# A nanobody against Campylobacter acyl carrier protein

Target, acyl carrier protein from Campylobacter: MNTQELKELFKAIEREDIKESDTELLSSGKIDSLDIMALVAAIEKHFHQALKAEFIKAENFESFKSIQAMIKEAFGK

Starting nanobody, numbered sequentially along the chain: QVQLVESGGGLVQAGGSLRLSCAASGYTLSSFTSGWYRQAPGKERELVAGILYDGSYTYYADSVKGRFTISRDNAKNTVYLQMNSLKPEDTAVYYCAAKRRGPRPRTYWGQGTQVTVSS

The predicted pose of the binder on its target:
């Protein structure tokens, strides 16, 4: 999944305020576990496939890069 | 003003059941993603169950999956957590939370309700 596609997922959960350059998204409190739940739902809708629970961990939601790496590992995309 | 009021907590023996309620006022819950968090002594607050604003997705922590069920009644503006097969490890203060949709999200919290599961 490329940066523009991930920006569209953040737009879909009404978090356009989240930027590609942001880091420590979860650690800093810019997003929380309800935001992660919404993003996971958007990811699953995008791929029409469930995200395995093993991928839903804090280190995977800290930046665009970490989210993109998780998606590539989980879906090969 | 948004207010969330939890109820239904208490003392229950292991294996028992409780149903928590979170009644919202000031806003319609259909505009919010909702969740139940819990905090045990000395631990961080954790999300145990969540439900999207339109009800299209539910989340459960692995430790409660298959035992807890989150649901929402929009007519009563209330979110529920049905807790079955309770274990001593479920002992915590349970908090209802609601996050408003939009680019400037705000999370509202209830005051919490104590759940104590005796062995």
């Amino acid at each position: 999944m490329n940066t523009q596609e991930l920006k569209e997922l953040f737009k879909a959960i009404e978090r356009e305020d989240i930027k590609e350059s942001d880091t420590e998204l979860l650690s800093s409190g810019k997003i929380d576990s309800l935001d992660i739940m919404a993003l996971v739902a958007a990811i699953e809708k995008h791929f029409h496939q469930a995200l395995k629970a093993e991928f839903i961990k804090a280190e995977n939601f800290e930046s665009f890069k970490s989210i993109q790496a998780m998606i590539k590992e989980a879906f090969g995309k | 003003q948004v207010q969330l009021v939890e109820s239904g907590g208490g003392l229950v023996q292991a294996g028992g059941s409780l149903r928590l309620s979170c009644a919202a006022s000031g806003y319609t819950l259909s505009s919010f993603t909702s969740g139940w968090y819990r905090q045990a002594p000395g631990k961080e607050r954790e999300l145990v169950a969540g439900i999207l604003y339109d009800g299209s997705y539910t989340y459960y922590a692995d430790s409660v999956k298959g035992r807890f069920t989150i649901s929402r009644d929009n007519a009563k503006n209330t979110v529920y957590l049905q807790m079955n097969s309770l274990k001593p490890e479920d002992t915590a203060v349970y908090y209802c939370a609601a996050k408003r949709r939009g680019p400037r999200p705000r999370t509202y919290w209830g005051q919490g309700t104590q759940v104590t599961v005796s062995s």

All structures and binding effects described here are computed, not measured.

## The CDRs and the target's helical face

Would the substitutions Ser34 to Ala and Lys99 to Arg improve the starting nanobody, our first template?

Result: Probably not; predicted binding is worse, and no reliable pose emerges. Ser34 in CDR1 only grazes the target, but Lys99 in CDR3 forms salt bridges with target Asp32 and Asp35. Arginine keeps the charge, yet its broader tip may fit poorly there.

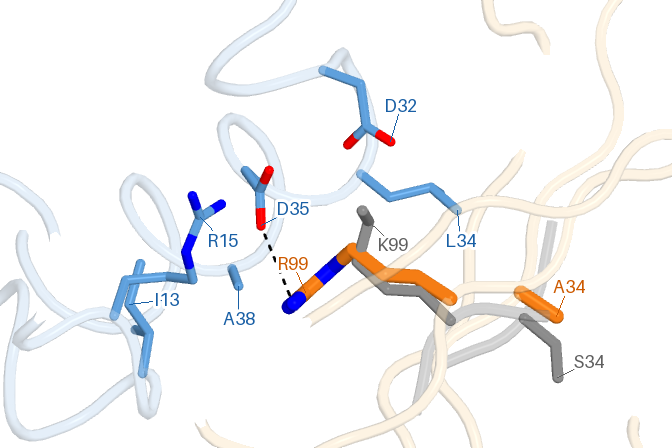
Lys99 to Arg and Ser34 to Ala near target Asp32, Leu34 and Asp35, with old side chains gray, new ones orange and target residues blue. Only one of the repeated predictions is pictured each time, with dashes for its possible hydrogen bonds; only those that persist from model to model count as bonds in the text.

After Gly50 to Ser and Pro103 to Ala, does the binder attach better?

Result: No, it is predicted to attach far less well. Gly50 in CDR2 brushes target Met37, and Pro103 in CDR3 brushes target Glu14 and Asp17. Such faint contacts do not explain the loss, and the mutant's pose is uncertain.

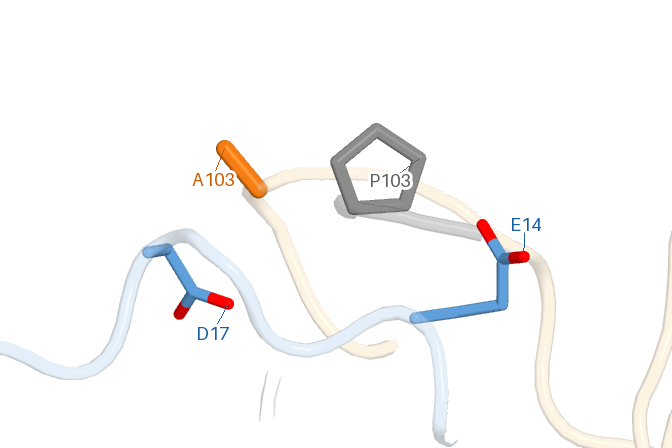
Pro103 to Ala beside target Glu14 and Asp17.

Does the mutant with Tyr59 to Ile and Arg101 to Tyr outperform the template?

Result: No, it underperforms in the prediction. Ile59 in CDR2 still rests on target Met37, while Tyr101 in CDR3 touches target Glu14 without arginine's salt bridge. Binder Tyr57 gains a hydrogen bond to target Glu44, but framework Leu47 leaves target Leu34. Either substitution could be responsible.

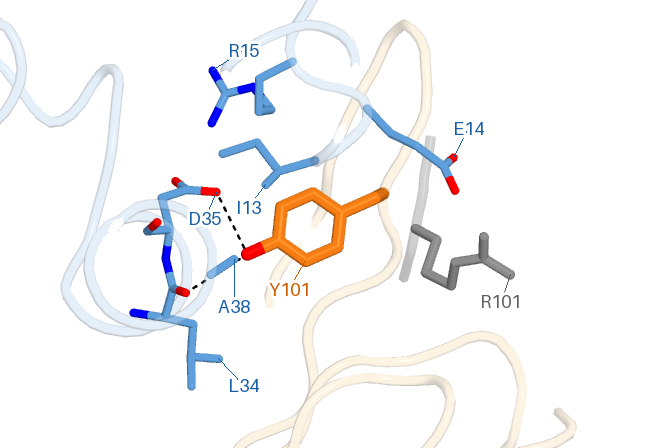
Arg101 to Tyr near target Ile13, Glu14 and Arg15.

With Gly50 to Ser and Pro103 to Gly, is binding tightened or loosened?

Result: Greatly loosened, by the look of the model, with no dependable pose. Both Ser50 mutants fare badly, so the binder may lack room for a side chain beside target Met37. However, both also lose a proline that could stiffen CDR3.

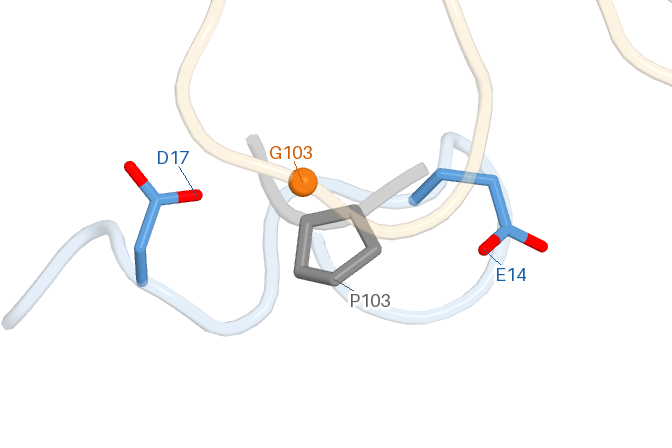
Pro103 to Gly beside target Glu14 and Asp17.

Would Gly50 to Asn, Leu52 to Ala and Lys99 to Thr make the binder better?

Result: Probably not; predicted binding is far worse, and the binder cannot be placed reliably. Alanine shortens a CDR2 side chain that covers target Met37 and Ala38, threonine removes lysine's salt bridges, and position 50 grows again. All three may contribute.

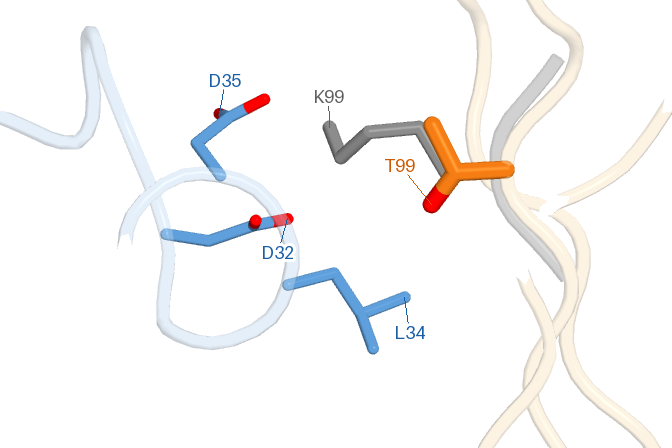
Lys99 to Thr, overlaid on the earlier pose, near target Asp32, Leu34 and Asp35.

Does the binder attach better after Leu52 to Thr and Tyr57 to Phe?

Result: No, modelled attachment is weaker and the pose unresolved. In the template, these CDR2 residues cover target Met37, Ala38 and Ala41. Small, polar threonine may suit that nonpolar patch poorly, while phenylalanine keeps the ring but loses the hydroxyl.

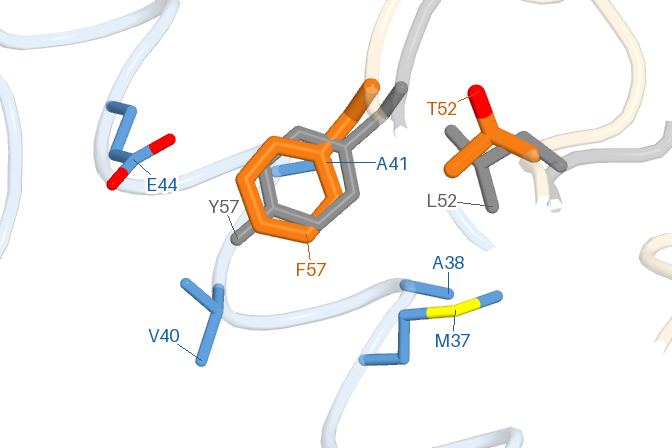
Leu52 to Thr and Tyr57 to Phe near target Met37, Ala38, Ala41 and Glu44.

## CDR3, its neighbors and the target's charged loops

Does the mutant with Pro103 to Tyr, Pro105 to Glu and Thr107 to Phe outperform the template?

Result: No, it is expected to underperform. Tyr103 gains packing on target Arg15 and Asp17, but Glu105 abandons proline's contact with Arg15. Phe107 lies against target Asp32 and Leu34 without threonine's hydrogen bond to Asp32. Added aromatic surface apparently does not compensate.

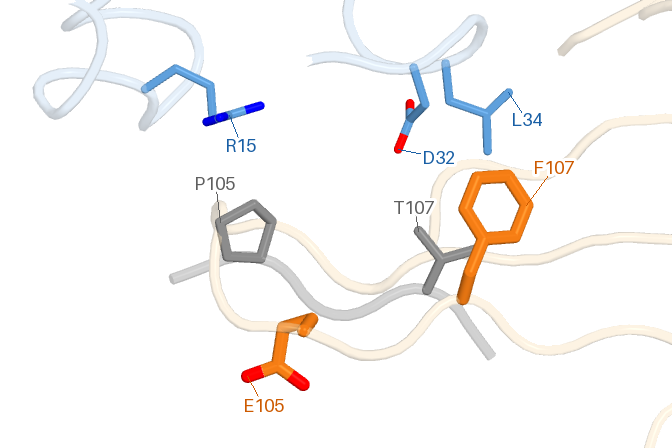
Thr107 to Phe and Pro105 to Glu near target Arg15, Asp32 and Leu34.

Do Tyr57 to Arg and Pro103 to Tyr tighten or loosen binding?

Result: They loosen it, the prediction suggests, and leave the pose in doubt. A flexible, charged arginine may be a poor replacement for the ring lying on target Met37 and Ala41, though Tyr103 could share the blame.

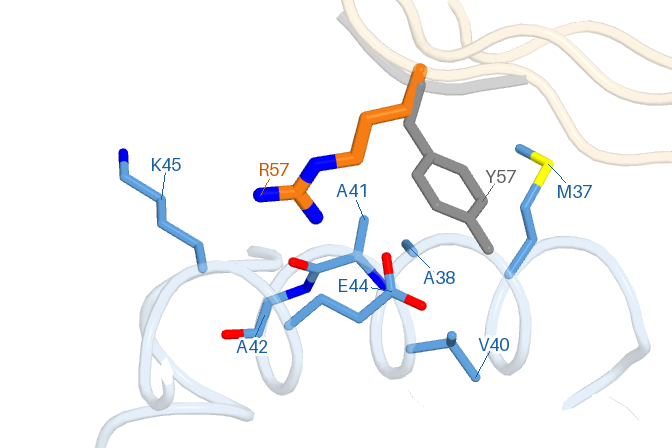
Tyr57 to Arg, overlaid on the earlier pose, near target Met37, Ala41 and Glu44.

Would Lys99 to Glu and Pro103 to His improve the binder?

Result: Probably not; computed binding is worse, without a trustworthy pose. Glutamate might welcome nearby target Arg15, but it would face target Asp32 and Asp35, plausibly turning attraction into repulsion. Histidine's own effect cannot be separated.

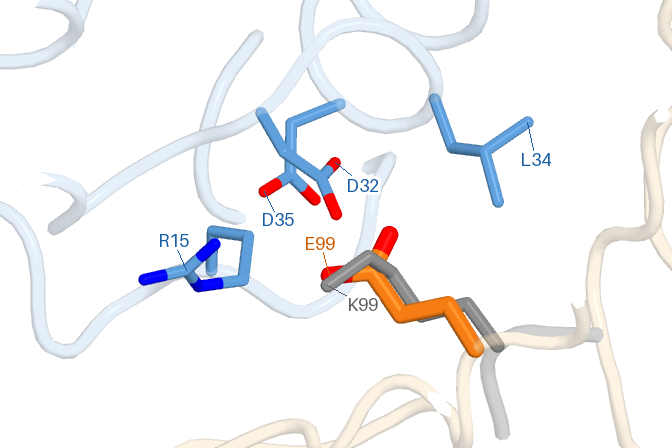
Lys99 to Glu near target Arg15, Asp32 and Asp35.

After Arg101 to Asn and Gly102 to Ala, does the binder attach better?

Result: Yes, it is predicted to attach better, and this mutant becomes the template. Asn101 trades the salt bridge with target Glu14 for hydrogen bonds to target Asp35 and the backbone of target Ile13. Ala102 loses glycine's backbone hydrogen bond to Glu14, and binder Thr107 loses its bond to target Asp32. A compact polar side chain may suit position 101, although neither substitution is tested alone.

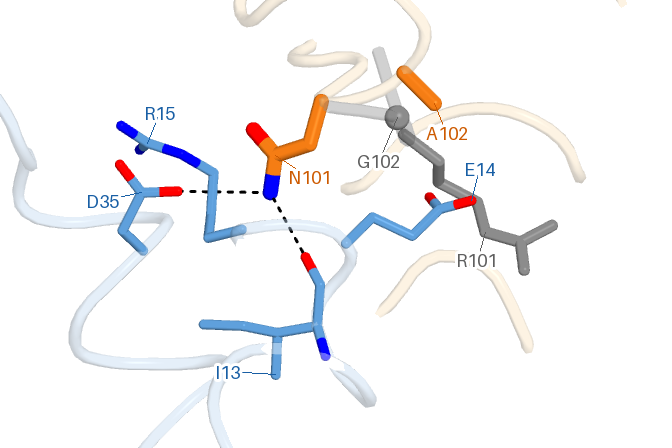
Arg101 to Asn and Gly102 to Ala near target Ile13, Glu14, Arg15 and Asp35.

Does the mutant with Gly50 to Trp and Lys99 to Arg outperform this template?

Result: No, it falls far behind in predicted binding and finds no convincing pose. Tryptophan may crowd target Met37, and arginine may disturb lysine's pairing with target Asp32 and Asp35.

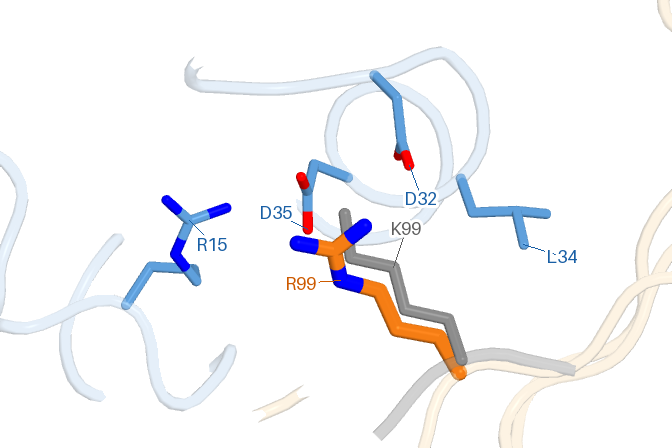
Lys99 to Arg, overlaid on the earlier pose, near target Arg15, Asp32 and Asp35.

## Around target Met37 and the interface rim

With Ile51 to Leu and Tyr57 to Arg, is binding tightened or loosened?

Result: Loosened, according to the model. Position 51 in CDR2 hardly meets target Met37 with either side chain. Arg57 keeps contact with target Ala41 but loses Met37, suggesting that the ring covers this helix better.

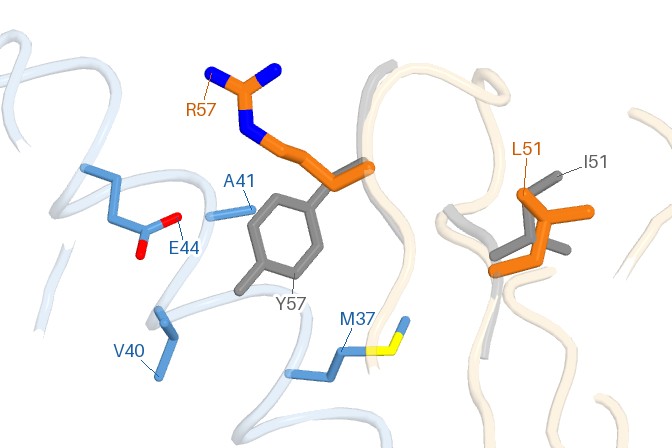
Tyr57 to Arg and Ile51 to Leu near target Met37, Ala41 and Glu44.

Would Leu29 to Ile and Thr33 to Asn, both in CDR1, make the binder better?

Result: Probably, yes; predicted binding improves, and both join the template. Position 29 has no lasting target contact either way. Asn33 gives up threonine's packing on target Leu34 and only skims Leu34, Met37 and Ala38. Binder Thr107 regains its hydrogen bond to target Asp32, while Asn101 loses both of its own. These contacts do not clearly explain the gain.

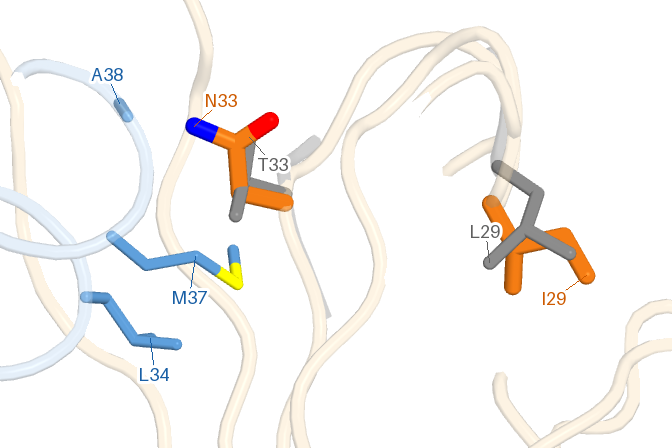
Thr33 to Asn and Leu29 to Ile, with target Leu34, Met37 and Ala38.

Does the binder attach better after Arg104 to Asp, Pro105 to Ala and Arg106 to Lys?

Result: Yes, modelled attachment improves, and all three are carried forward. None of the new CDR3 residues touches the target consistently, and proline's contact with target Arg15 disappears. Elsewhere, binder Asn33, Tyr59 and Asn101 gain packing on target Met37, Ile56 and Ile13, respectively, while Leu52 leaves Met37. The benefit may be indirect, through loop shape or reduced positive charge near Arg15.

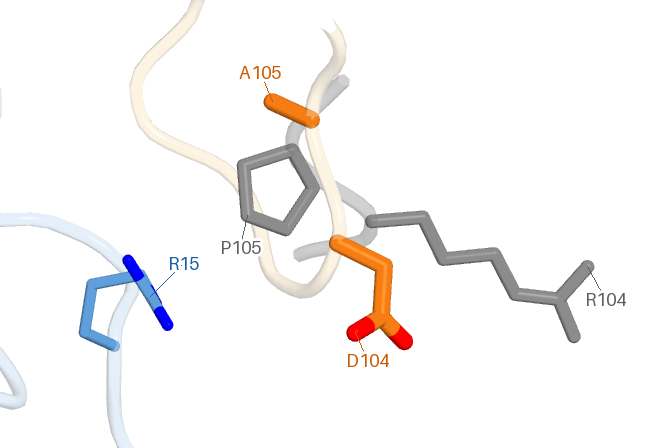
Pro105 to Ala and Arg104 to Asp, with target Arg15.

Does the mutant with Asn33 to Thr and Ala102 to Gly outperform the template?

Result: No, restoring these starting residues makes predicted binding far worse. Thr33 rests on target Leu34 instead of Met37, and Gly102 only brushes the target. Binder Tyr57, Tyr59 and Asn101 lose packing on target Glu44, Ile56 and Ile13, respectively, suggesting a shift across the interface.

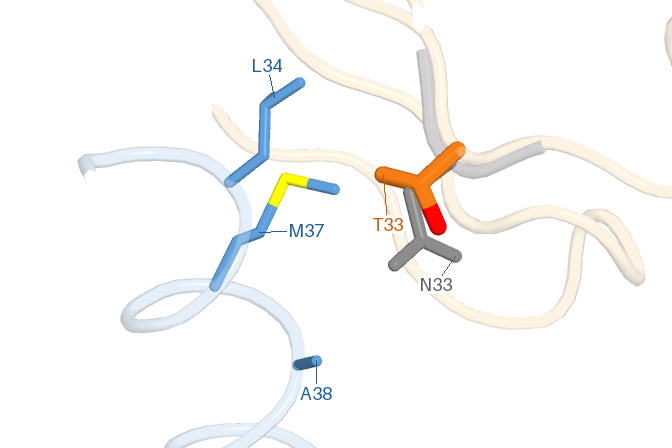
Asn33 to Thr near target Leu34, Met37 and Ala38.

Do Ser34 to Met and Ala102 to Gly tighten or loosen binding?

Result: Seemingly neither; predicted binding is about the same, so the template stays. Both positions remain marginal contacts, although binder Asn33 loses its packing on target Met37. With Gly102 tolerated here, Thr33 is the likelier cause of the previous drop.

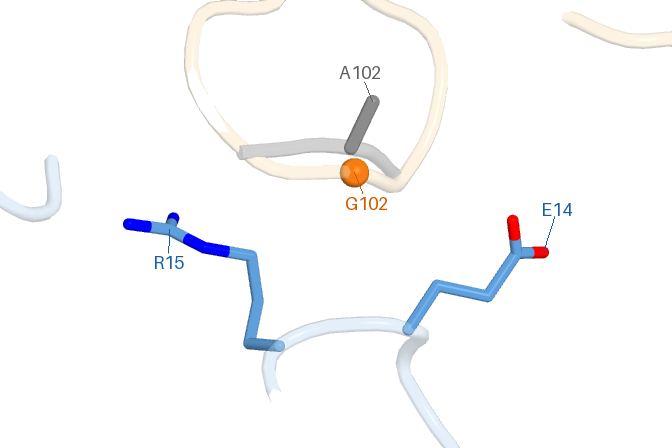
Ala102 to Gly beside target Glu14 and Arg15.

Would Asn33 to Lys and Tyr57 to Phe improve the binder?

Result: Probably not; computed binding is far worse. Lys33 adds packing on target Leu34 and a salt bridge with target Asp35. Phe57 keeps tyrosine's packing but cannot hydrogen bond to target Glu44. Contacts with target Ile56 and Ile13 vanish again, so the missing hydroxyl, a displaced binder, or both may outweigh the new bridge.

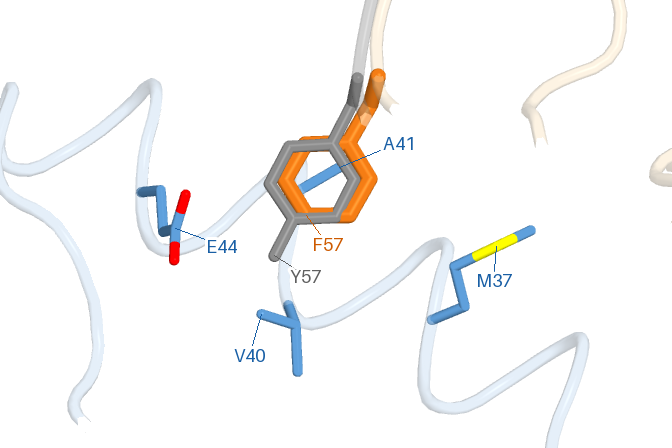
Tyr57 to Phe near target Met37, Ala41 and Glu44.

## The whole interface

The best design carries Ile29, Asn33, Asn101, Ala102, Asp104, Ala105 and Lys106. It is predicted to bind far better than the starting nanobody, with a confidently modelled interface.

Final sequence: QVQLVESGGGLVQAGGSLRLSCAASGYTISSFNSGWYRQAPGKERELVAGILYDGSYTYYADSVKGRFTISRDNAKNTVYLQMNSLKPEDTAVYYCAAKRNAPDAKTYWGQGTQVTVSS

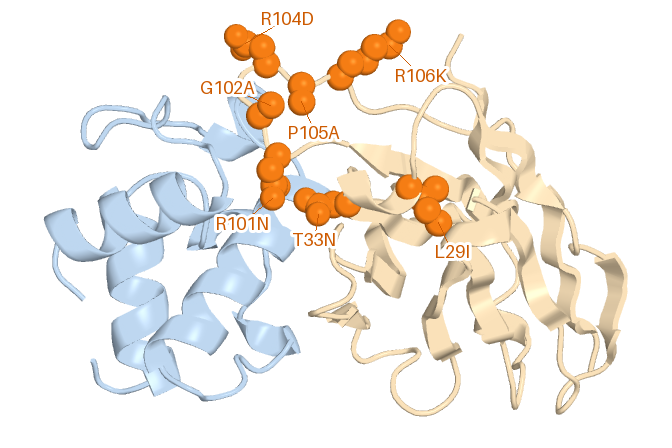
The final complex, with the target pale blue, the binder pale orange and side chains that differ from the start as orange spheres.

The predictions favor nonpolar cover for the target's helical face. Framework Tyr37 and Leu47 meet target Ser33 and Leu34, Leu52 covers target Ala38 and Ala41, and Tyr57 and Tyr59 lie on target Met37. Tyrosine seems to suit position 57 because it also hydrogen bonds to target Glu44.

At target Asp32 and Asp35, they favor Lys99 for salt bridges, with Thr107 offering Asp32 a hydrogen bond. They also favor compact asparagines at binder positions 33 and 101, against target Met37 and Ile13.

The changes to avoid appear to be enlarging Gly50, shrinking Leu52, and replacing Asn33, Tyr57, Lys99 or Pro103. Because every mutant combines substitutions, these preferences remain inferences.